Engineer: The target is a bacterial DUF6285 domain-containing protein: MPDRPDALELLEAVRGFLETEVAKGATDPRLRFRALVAANALSIAGRELVLDETSPSAEARILRELLREAPSGAPPAEEALALSWELCRRIRAGTSPSETAGAVRRIVEGKLAAASPRYLQKKR

The starting binder is a nanobody: QVQLVESGGGLVQPGGSLRLSCVASGFTIGDYTMNWFRQAPGKEREFVAGVFKGGGTPYYADSVKGRFTVSRDDAKNTVYLQMNSLKPEDTGVYYCKRSAYDGDGELWGQGTQVTVSS

Backbone model:
């Protein structure tokens, strides 16, 4: 069971507080500047968490679930690549699972979020 | 009874080649992804190579990529590991493994010793 709020939710909450309560309300320019620098640091940390979710380990996990494969013990990047080629083989053979499009969308959306964090925000 | 039996290990000089075989009995390998692992003295078993079920894609650890080739012959119920350009760090006991699938647990062979020494 995932813990709530998760790390991204916590970072966004603190970033919002720094920007809207502390920086907006500050009369001291040094405090305002430092609050905005801190908020930017939290944005950077949040992007790093998204990159972890799009890591080779996450990709391998999604593909293993799709293909009904047990963990191989290979390093995650090597396993994800191998599973991707195997998915291609099954697609060409007409034996890919019906969930293939959804799983590929999840992997692609994760990669787009890491490359352009605003991509997922625009979809709200 | 269900078992995997590895063979083909031995002593070889650096740069040499060996071909390992893994013969399955008591079940048909065609429904299972099959893997090779190795264990050097004092270390944990590490993944070497695998080949997906249904005559599928082979895959490799970075340390052996380009030097080792895994294959399966489902008609002979056998998995092979062709090892070329062997190095002293390839020394260890090589194990064949049947991956878990659909309620069946993983299965390991007894292992075959590979020693690469000048």
């Amino acid at each position: 069971m995932p813990d709530r709020p998760d790390a991204l939710e916590l970072l966004e909450a603190v970033r919002g507080f720094l920007e809207t309560e502390v920086a907006k309300g500050a009369t001291d320019p040094r405090l305002r500047f430092r609050a905005l620098v801190a908020a930017n640091a939290l944005s950077i940390a949040g992007r790093e968490l998204v990159l972890d979710e799009t890591s080779p380990s996450a990709e391998a996990r999604i593909l293993r679930e799709l293909l009904r494969e047990a963990p191989s013990g290979a390093p995650p990047a090597e396993e994800a690549l191998a599973l991707s080629w195997e998915l291609c083989r099954r697609i060409r053979a007409g034996t890919s699972p019906s969930e293939t499009a959804g799983a590929v969308r999840r992997i692609v959306e994760g990669k787009l979020a890491a490359a352009s964090p605003r991509y997922l925000q625009k979809k709200r | 009874q269900v078992q995997l039996v590895e063979s083909g290990g031995g002593l070889v000089q650096p740069g040499g080649s060996l071909r390992l075989s893994c013969v399955a009995s008591g079940f048909t390998i065609g429904d299972y992804t099959m893997n090779w692992f190795r264990q050097a003295p004092g270390k944990e078993r590490e993944f070497v190579a695998g080949v997906f079920k249904g005559g599928g894609t082979p895959y490799y650890a970075d340390s052996v990529k380009g030097r080792f080739t895994v294959s399966r012959d489902d008609a002979k119920n056998t998995v092979y590991l062709q090892m070329n350009s062997l190095k002293p760090e390839d020394t260890g006991v090589y194990y064949c493994k049947r991956s878990a699938y659909d309620g069946d647990g993983e299965l390991w062979g007894q292992g075959t010793q590979v020693t690469v020494s000048s």

How does it sit?

Analyst: Every structure and outcome here is predicted, with no binding measurements behind it. Numbering is sequential along each chain, not by antibody convention.

The nanobody covers a target loop, Arg68 to Ala74, and the following helix. Its Thr33, Lys53 and Asp102 meet the loop's charged residues, while framework Phe47 rests farther along. Its Phe52, Thr57, Tyr59 and Asp62 reach the helix.

Engineer: The first round is Lys53 to Arg, in CDR2. What happens?

Analyst: The lysine forms a salt bridge with target Glu69 and a hydrogen bond to Arg68's backbone, near the like-charged Arg90. Predicted binding is stronger, making this the running best. Arginine keeps the bridge and bonds to Leu67's backbone instead, perhaps helped by its longer reach.

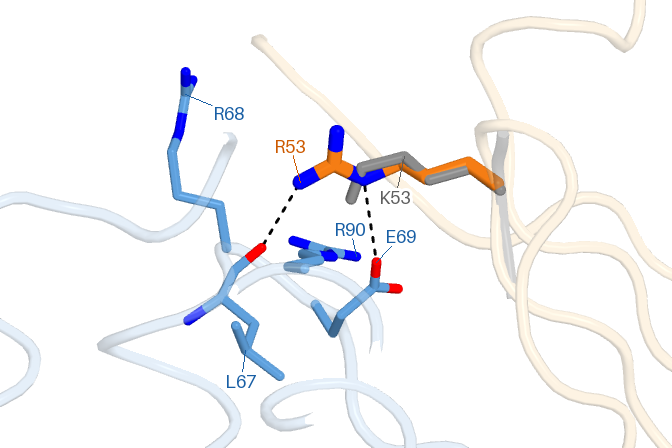
Lys53 to Arg near Leu67, Arg68 and Glu69, with the old side chain gray, the new orange and target residues blue. Throughout, dashed lines are the polar contacts of just the one model drawn; only those that persist from model to model count as bonds in the text.

Engineer: What about Ala100 to Val, in CDR3, where alanine grazes target Ala70?

Analyst: Predicted binding is essentially unchanged, so alanine stays. Valine also only grazes Ala70, and binder Tyr101's added packing against Glu65 and Glu69 brings no evident benefit.

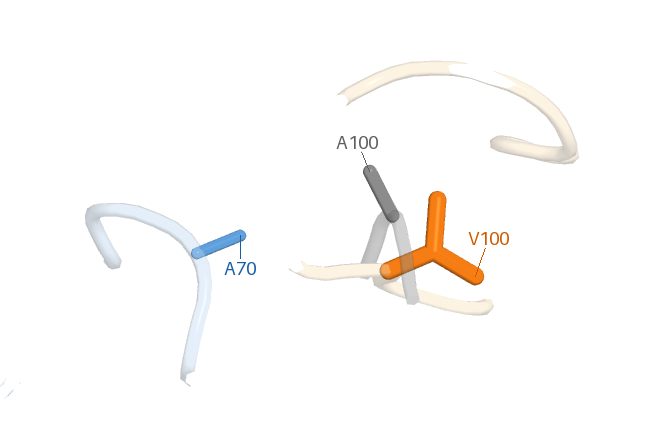
Ala100 to Val beside target Ala70.

Engineer: And Asn35 to His, Gly54 to Glu, Tyr59 to Asn and Tyr101 to Phe together?

Analyst: Asn35 has no steady contact, Gly54's backbone bonds to target Arg89, Tyr59 lies against Ser72 and Ala82, and Tyr101 brushes Arg68. The predicted effect is positive, and all four enter the running best. His35 now meets Ser72, and Phe101 lies along Glu65, Arg68 and Glu69. Asn59 keeps only Ala82, and Glu54 skims Arg89. The added loop packing may help, but no single mutation can take credit.

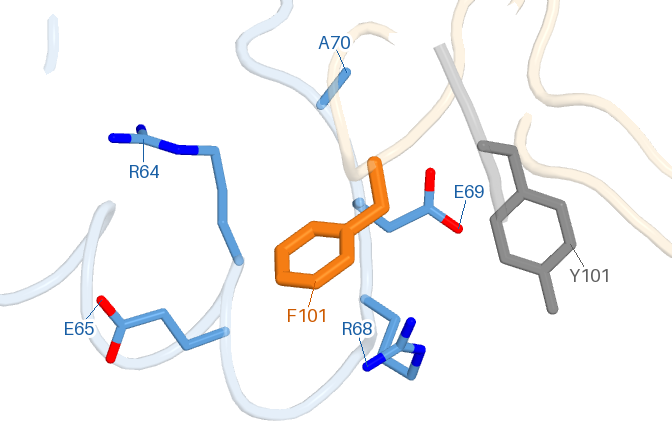
Tyr101 to Phe near target Glu65, Arg68 and Glu69.

Engineer: How do Arg53 to Pro, Thr57 to Pro and Phe101 to Gly fare?

Analyst: Arg53 and Phe101 hold the target loop, while Thr57 bonds to Glu86 and leans on Arg89. Predicted binding is far weaker, with no reliable placement of the binder. Proline lacks both a charge and a backbone hydrogen to donate, and glycine has no ring, so several contacts probably fail together.

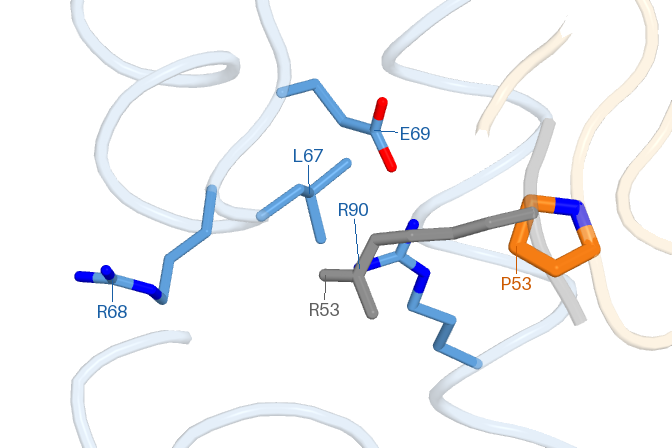
Arg53 to Pro, overlaid on the earlier pose, near target Leu67 and Glu69.

Engineer: Suppose we take His35 to Asn, Glu54 to Gly and Asn59 to Tyr?

Analyst: These currently touch target Ser72, Arg89 (faintly) and Ala82, respectively. The predicted effect is negative, so the running best stands. Tyr59 regains Ser72, but Asn35 hardly reaches it, and binder Thr57 loses Arg89. Since Phe101 remains, the three replaced residues appear useful as a group.

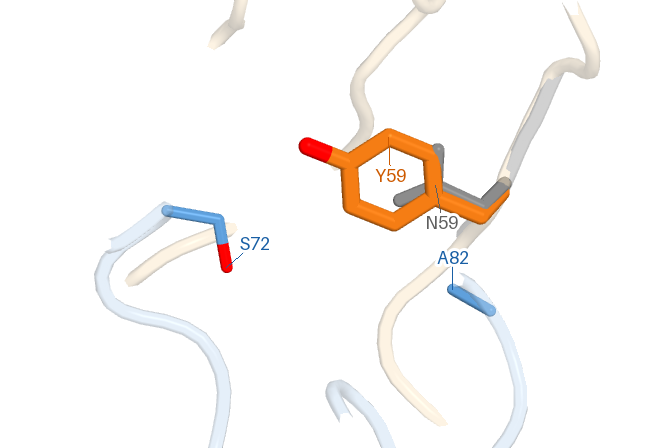
Asn59 to Tyr beside target Ser72 and Ala82.

Engineer: What comes of Phe52 to Ile, Arg53 to Trp, Asn59 to Phe and Ala100 to Val?

Analyst: Phe52 nestles among target Glu69, Ala82, Leu83 and Glu86. Arg53 pairs with Glu69, Asn59 meets Ala82, and Ala100 grazes Ala70. Predicted binding is much weaker, and no dependable pose emerges. Val100 was neutral earlier, so losing the ring at 52 or the charge at 53 seems likelier to matter.

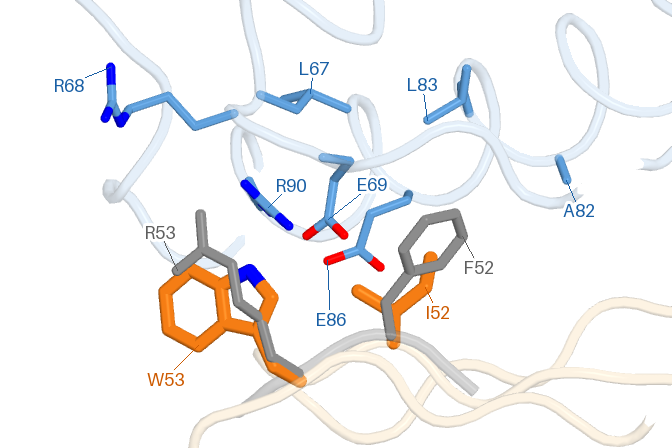
Arg53 to Trp and Phe52 to Ile, overlaid on the earlier pose, near target Glu69 and Leu83.

Engineer: And Phe52 to Gln, Arg53 to Ser, Thr57 to Ser and Phe101 to Glu?

Analyst: The old residues span the site, from target Glu65 to Arg89. The predicted effect is strongly negative, leaving the binding position uncertain. Two rings and a salt bridge disappear, and Glu101 could be repelled by Glu65 and Glu69, though these effects cannot be separated.

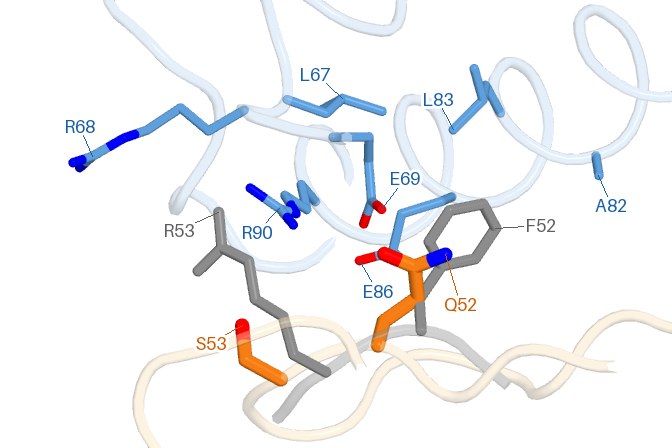
Phe52 to Gln and Arg53 to Ser near target Glu69, Ala82 and Leu83.

Engineer: In CDR3, what about Ser99 to Ala, Asp102 to Glu and Gly105 to Glu?

Analyst: Ser99 brushes target Ala70, Asp102 pairs with Arg68, and Gly105 has no steady partner. Predicted binding comes out stronger, and the trio joins the running best. Glu102 keeps the salt bridge and also packs against Arg68, which Phe101 releases. Ala99 and Glu105 add no contacts, so glutamate's extra length at 102 is a plausible but unisolated cause.

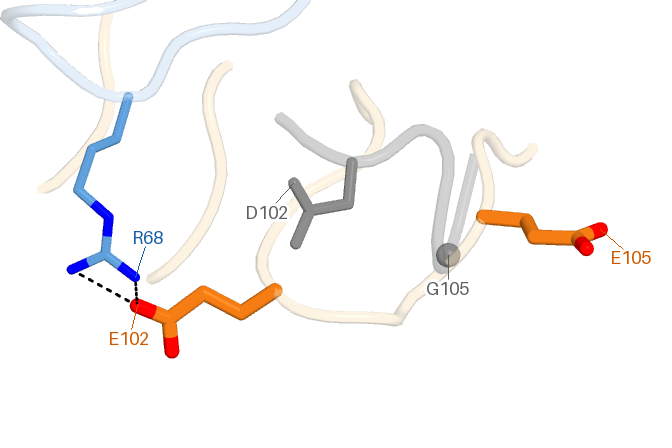
Asp102 to Glu and Gly105 to Glu, with the old binder overlaid on the new pose, and target Arg68.

Engineer: Then Asn59 to Ser, Ala100 to Met and Glu102 to Asp?

Analyst: Their present target partners are Ala82, Ala70 (lightly) and Arg68. This round gives weaker predicted binding and is dropped. Ser59 and Met100 only skim their partners, and Asp102 has no steady contact, although Phe101 gains loop packing. Aspartate made the bridge earlier, so the shorter acid may simply hold it less reliably.

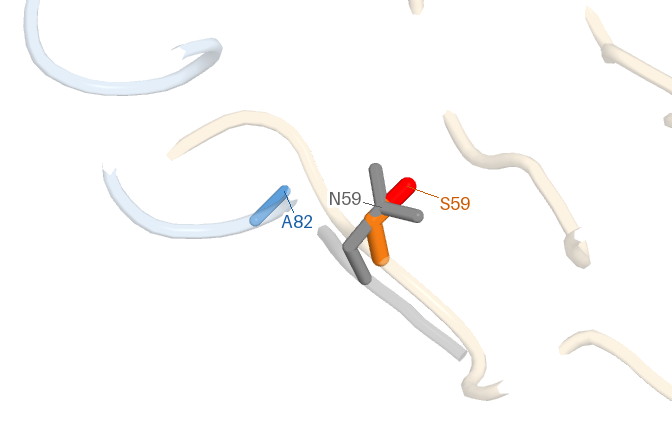
Asn59 to Ser beside target Ala82.

Engineer: What does Thr57 to Tyr do, given threonine's hold on target Glu86 and Arg89?

Analyst: The predicted effect is neutral, and threonine stays. Tyrosine keeps the backbone bond to Glu86, lies against Trp85 and Arg89, and bonds to Arg92. Those gains may just offset the lost side-chain bond to Glu86.

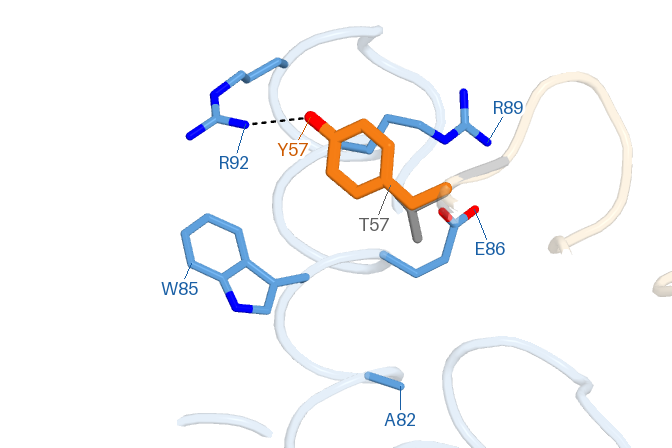
Thr57 to Tyr near target Trp85, Glu86, Arg89 and Arg92.

Engineer: And His35 to Arg, where histidine rests on target Ser72?

Analyst: Predicted binding stays about level, so histidine is retained. Arginine keeps Ser72 and adds hydrogen bonds to the backbone of Ala70 and Pro71. The contacts don't explain why that brings no gain.

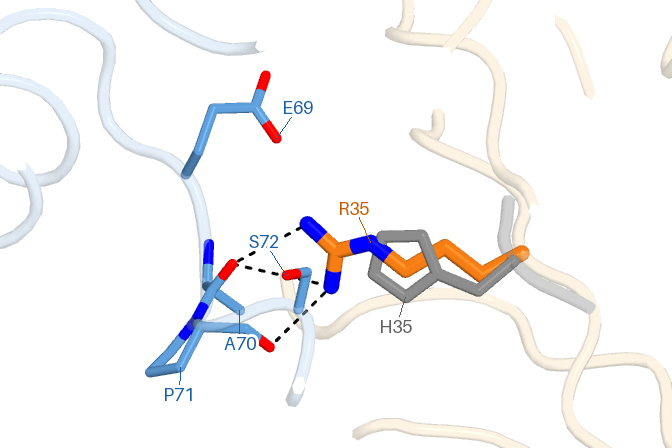
His35 to Arg beside target Ala70, Pro71 and Ser72.

Engineer: How about His35 to Gln, Arg53 to Trp and Gly56 to Glu?

Analyst: His35 touches target Ser72, Arg53 holds Leu67 and Glu69, and Gly56 skims Glu86 and Arg89. There is a large negative predicted effect, with no trustworthy pose. Tryptophan cannot replace the salt bridge, and Glu56 may bring an unwelcome charge toward Glu86.

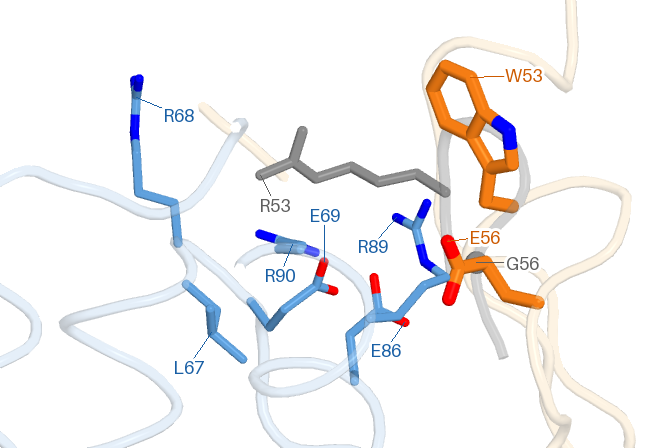
Arg53 to Trp and Gly56 to Glu, overlaid on the earlier pose, near target Glu69 and Glu86.

Engineer: What follows from Tyr32 to Phe, Thr33 to Ser, His35 to Asn and Arg53 to Pro?

Analyst: Tyr32 has no steady contact, Thr33 and Arg53 both engage target Glu69, and His35 meets Ser72. Predicted binding is far weaker. Phe32 stays free, and Ser33 and Asn35 preserve the old contacts, but Pro53 merely rests against Glu69. Binder Glu102 also loses its bridge to Arg68, so the two missing charge pairs are the likely cause.

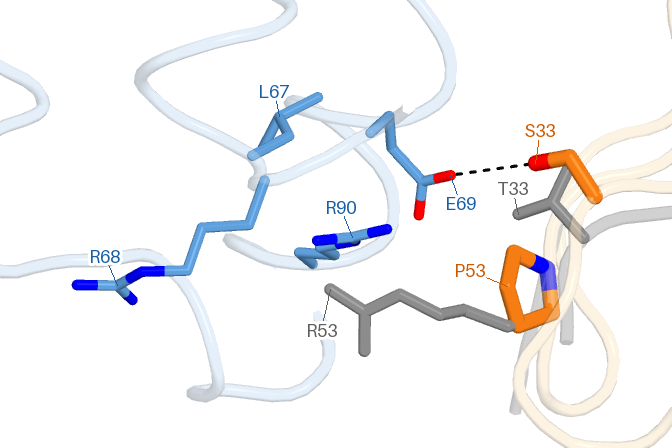
Arg53 to Pro and Thr33 to Ser near target Arg68 and Glu69.

Engineer: What about Glu102 to Phe alone, at the pairing with target Arg68?

Analyst: The predicted effect is sharply negative, and the binder finds no convincing position. A ring can stack on arginine but cannot balance its charge, which suggests the acid matters.

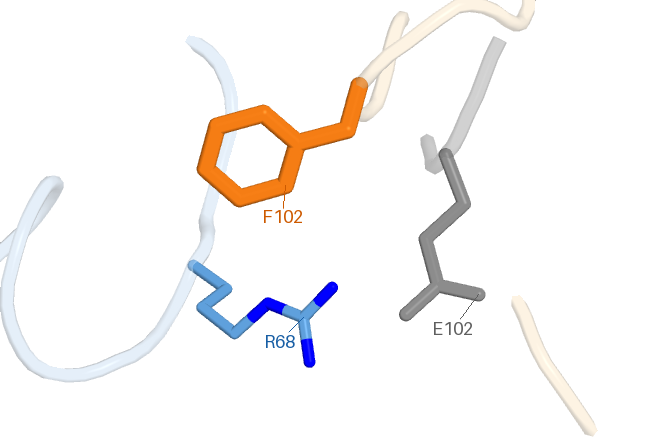
Glu102 to Phe, overlaid on the earlier pose, beside target Arg68.

Engineer: And Thr33 to Arg, in CDR1, where threonine hydrogen-bonds to target Glu69?

Analyst: Predicted binding becomes much weaker. Arginine pairs with Glu79 instead, and contacts shift elsewhere, with binder Phe47 losing Ser72 and Asp62 losing Glu78. The long side chain probably doesn't fit where threonine does.

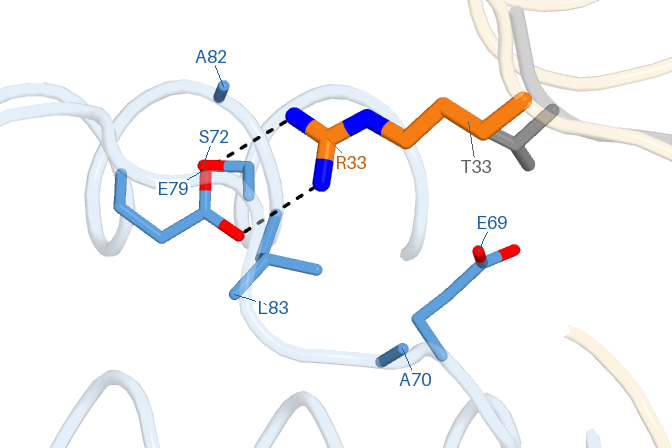
Thr33 to Arg near target Glu69 and Glu79.

Engineer: What does Arg53 to Glu do, at the contact with target Leu67 and Glu69?

Analyst: It gives far weaker predicted binding and no credible pose. An acid might suit nearby Arg90, but it would face Glu69, apparently turning a key attraction into repulsion.

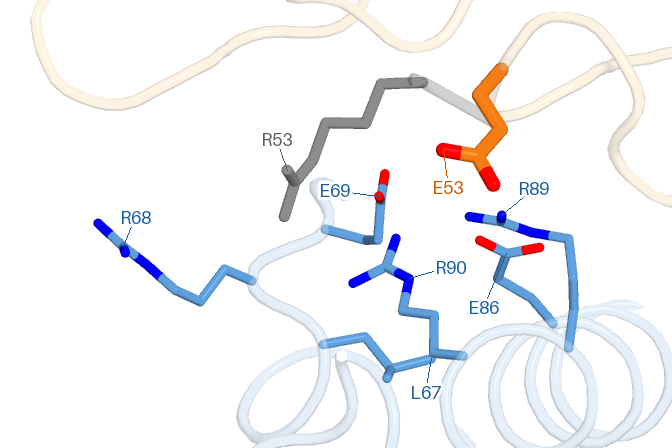
Arg53 to Glu, overlaid on the earlier pose, near target Glu69 and Arg90.

Engineer: And His35 to Leu, Phe52 to Tyr, Arg53 to Trp and Gly56 to Tyr?

Analyst: His35 meets target Ser72, Phe52 sits between loop and helix, Arg53 pairs with Glu69, and Gly56 brushes Glu86 and Arg89. The predicted effect is heavily negative, with the placement unresolved. The bridge to Glu69 is removed again, and the larger rings may crowd the site.

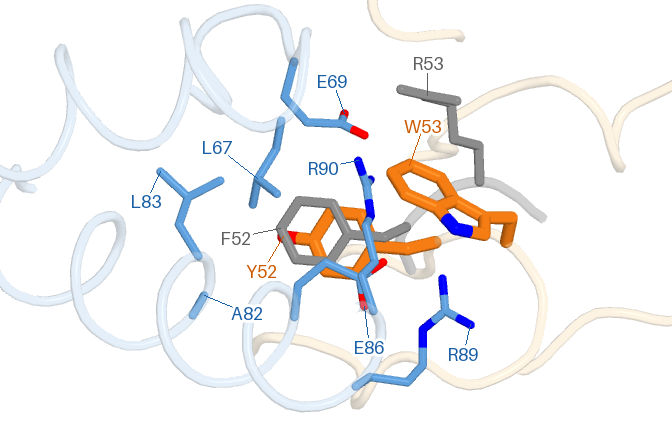
Arg53 to Trp and Phe52 to Tyr, overlaid on the earlier pose, near target Glu69, Leu83 and Glu86.

Engineer: Which design is best overall?

Analyst: The one from round eight, carrying His35, Arg53, Glu54, Asn59, Ala99, Phe101, Glu102 and Glu105. Its predicted binding is far stronger than the start's, with moderate confidence in the interface.

Its sequence is: QVQLVESGGGLVQPGGSLRLSCVASGFTIGDYTMHWFRQAPGKEREFVAGVFREGGTPNYADSVKGRFTVSRDDAKNTVYLQMNSLKPEDTGVYYCKRAAFEGDEELWGQGTQVTVSS

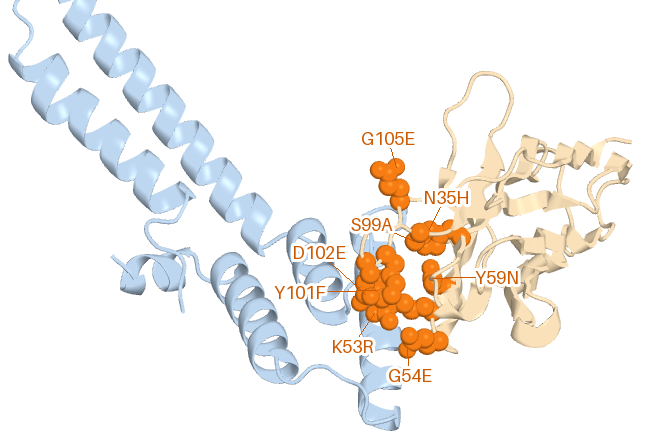
The final complex, with the target pale blue, the binder pale orange and changed side chains as orange spheres.

Engineer: What does this target want from a binder?

Analyst: The predictions favor two charge pairs on the target loop: arginine at binder position 53 for Glu69, and an acid at 102, probably best as glutamate, for Arg68. They also favor a small hydrogen-bonding residue at 33 for Glu69, histidine or arginine at 35 against Ser72, and threonine or tyrosine at 57, bonding through the backbone to Glu86.

Phe52 supplies the central packing, supported by Phe47 and Asn59, although none of these is changed alone. The predictions argue against removing either charge pair, putting a long side chain at 33, or assuming that extra contacts mean stronger binding.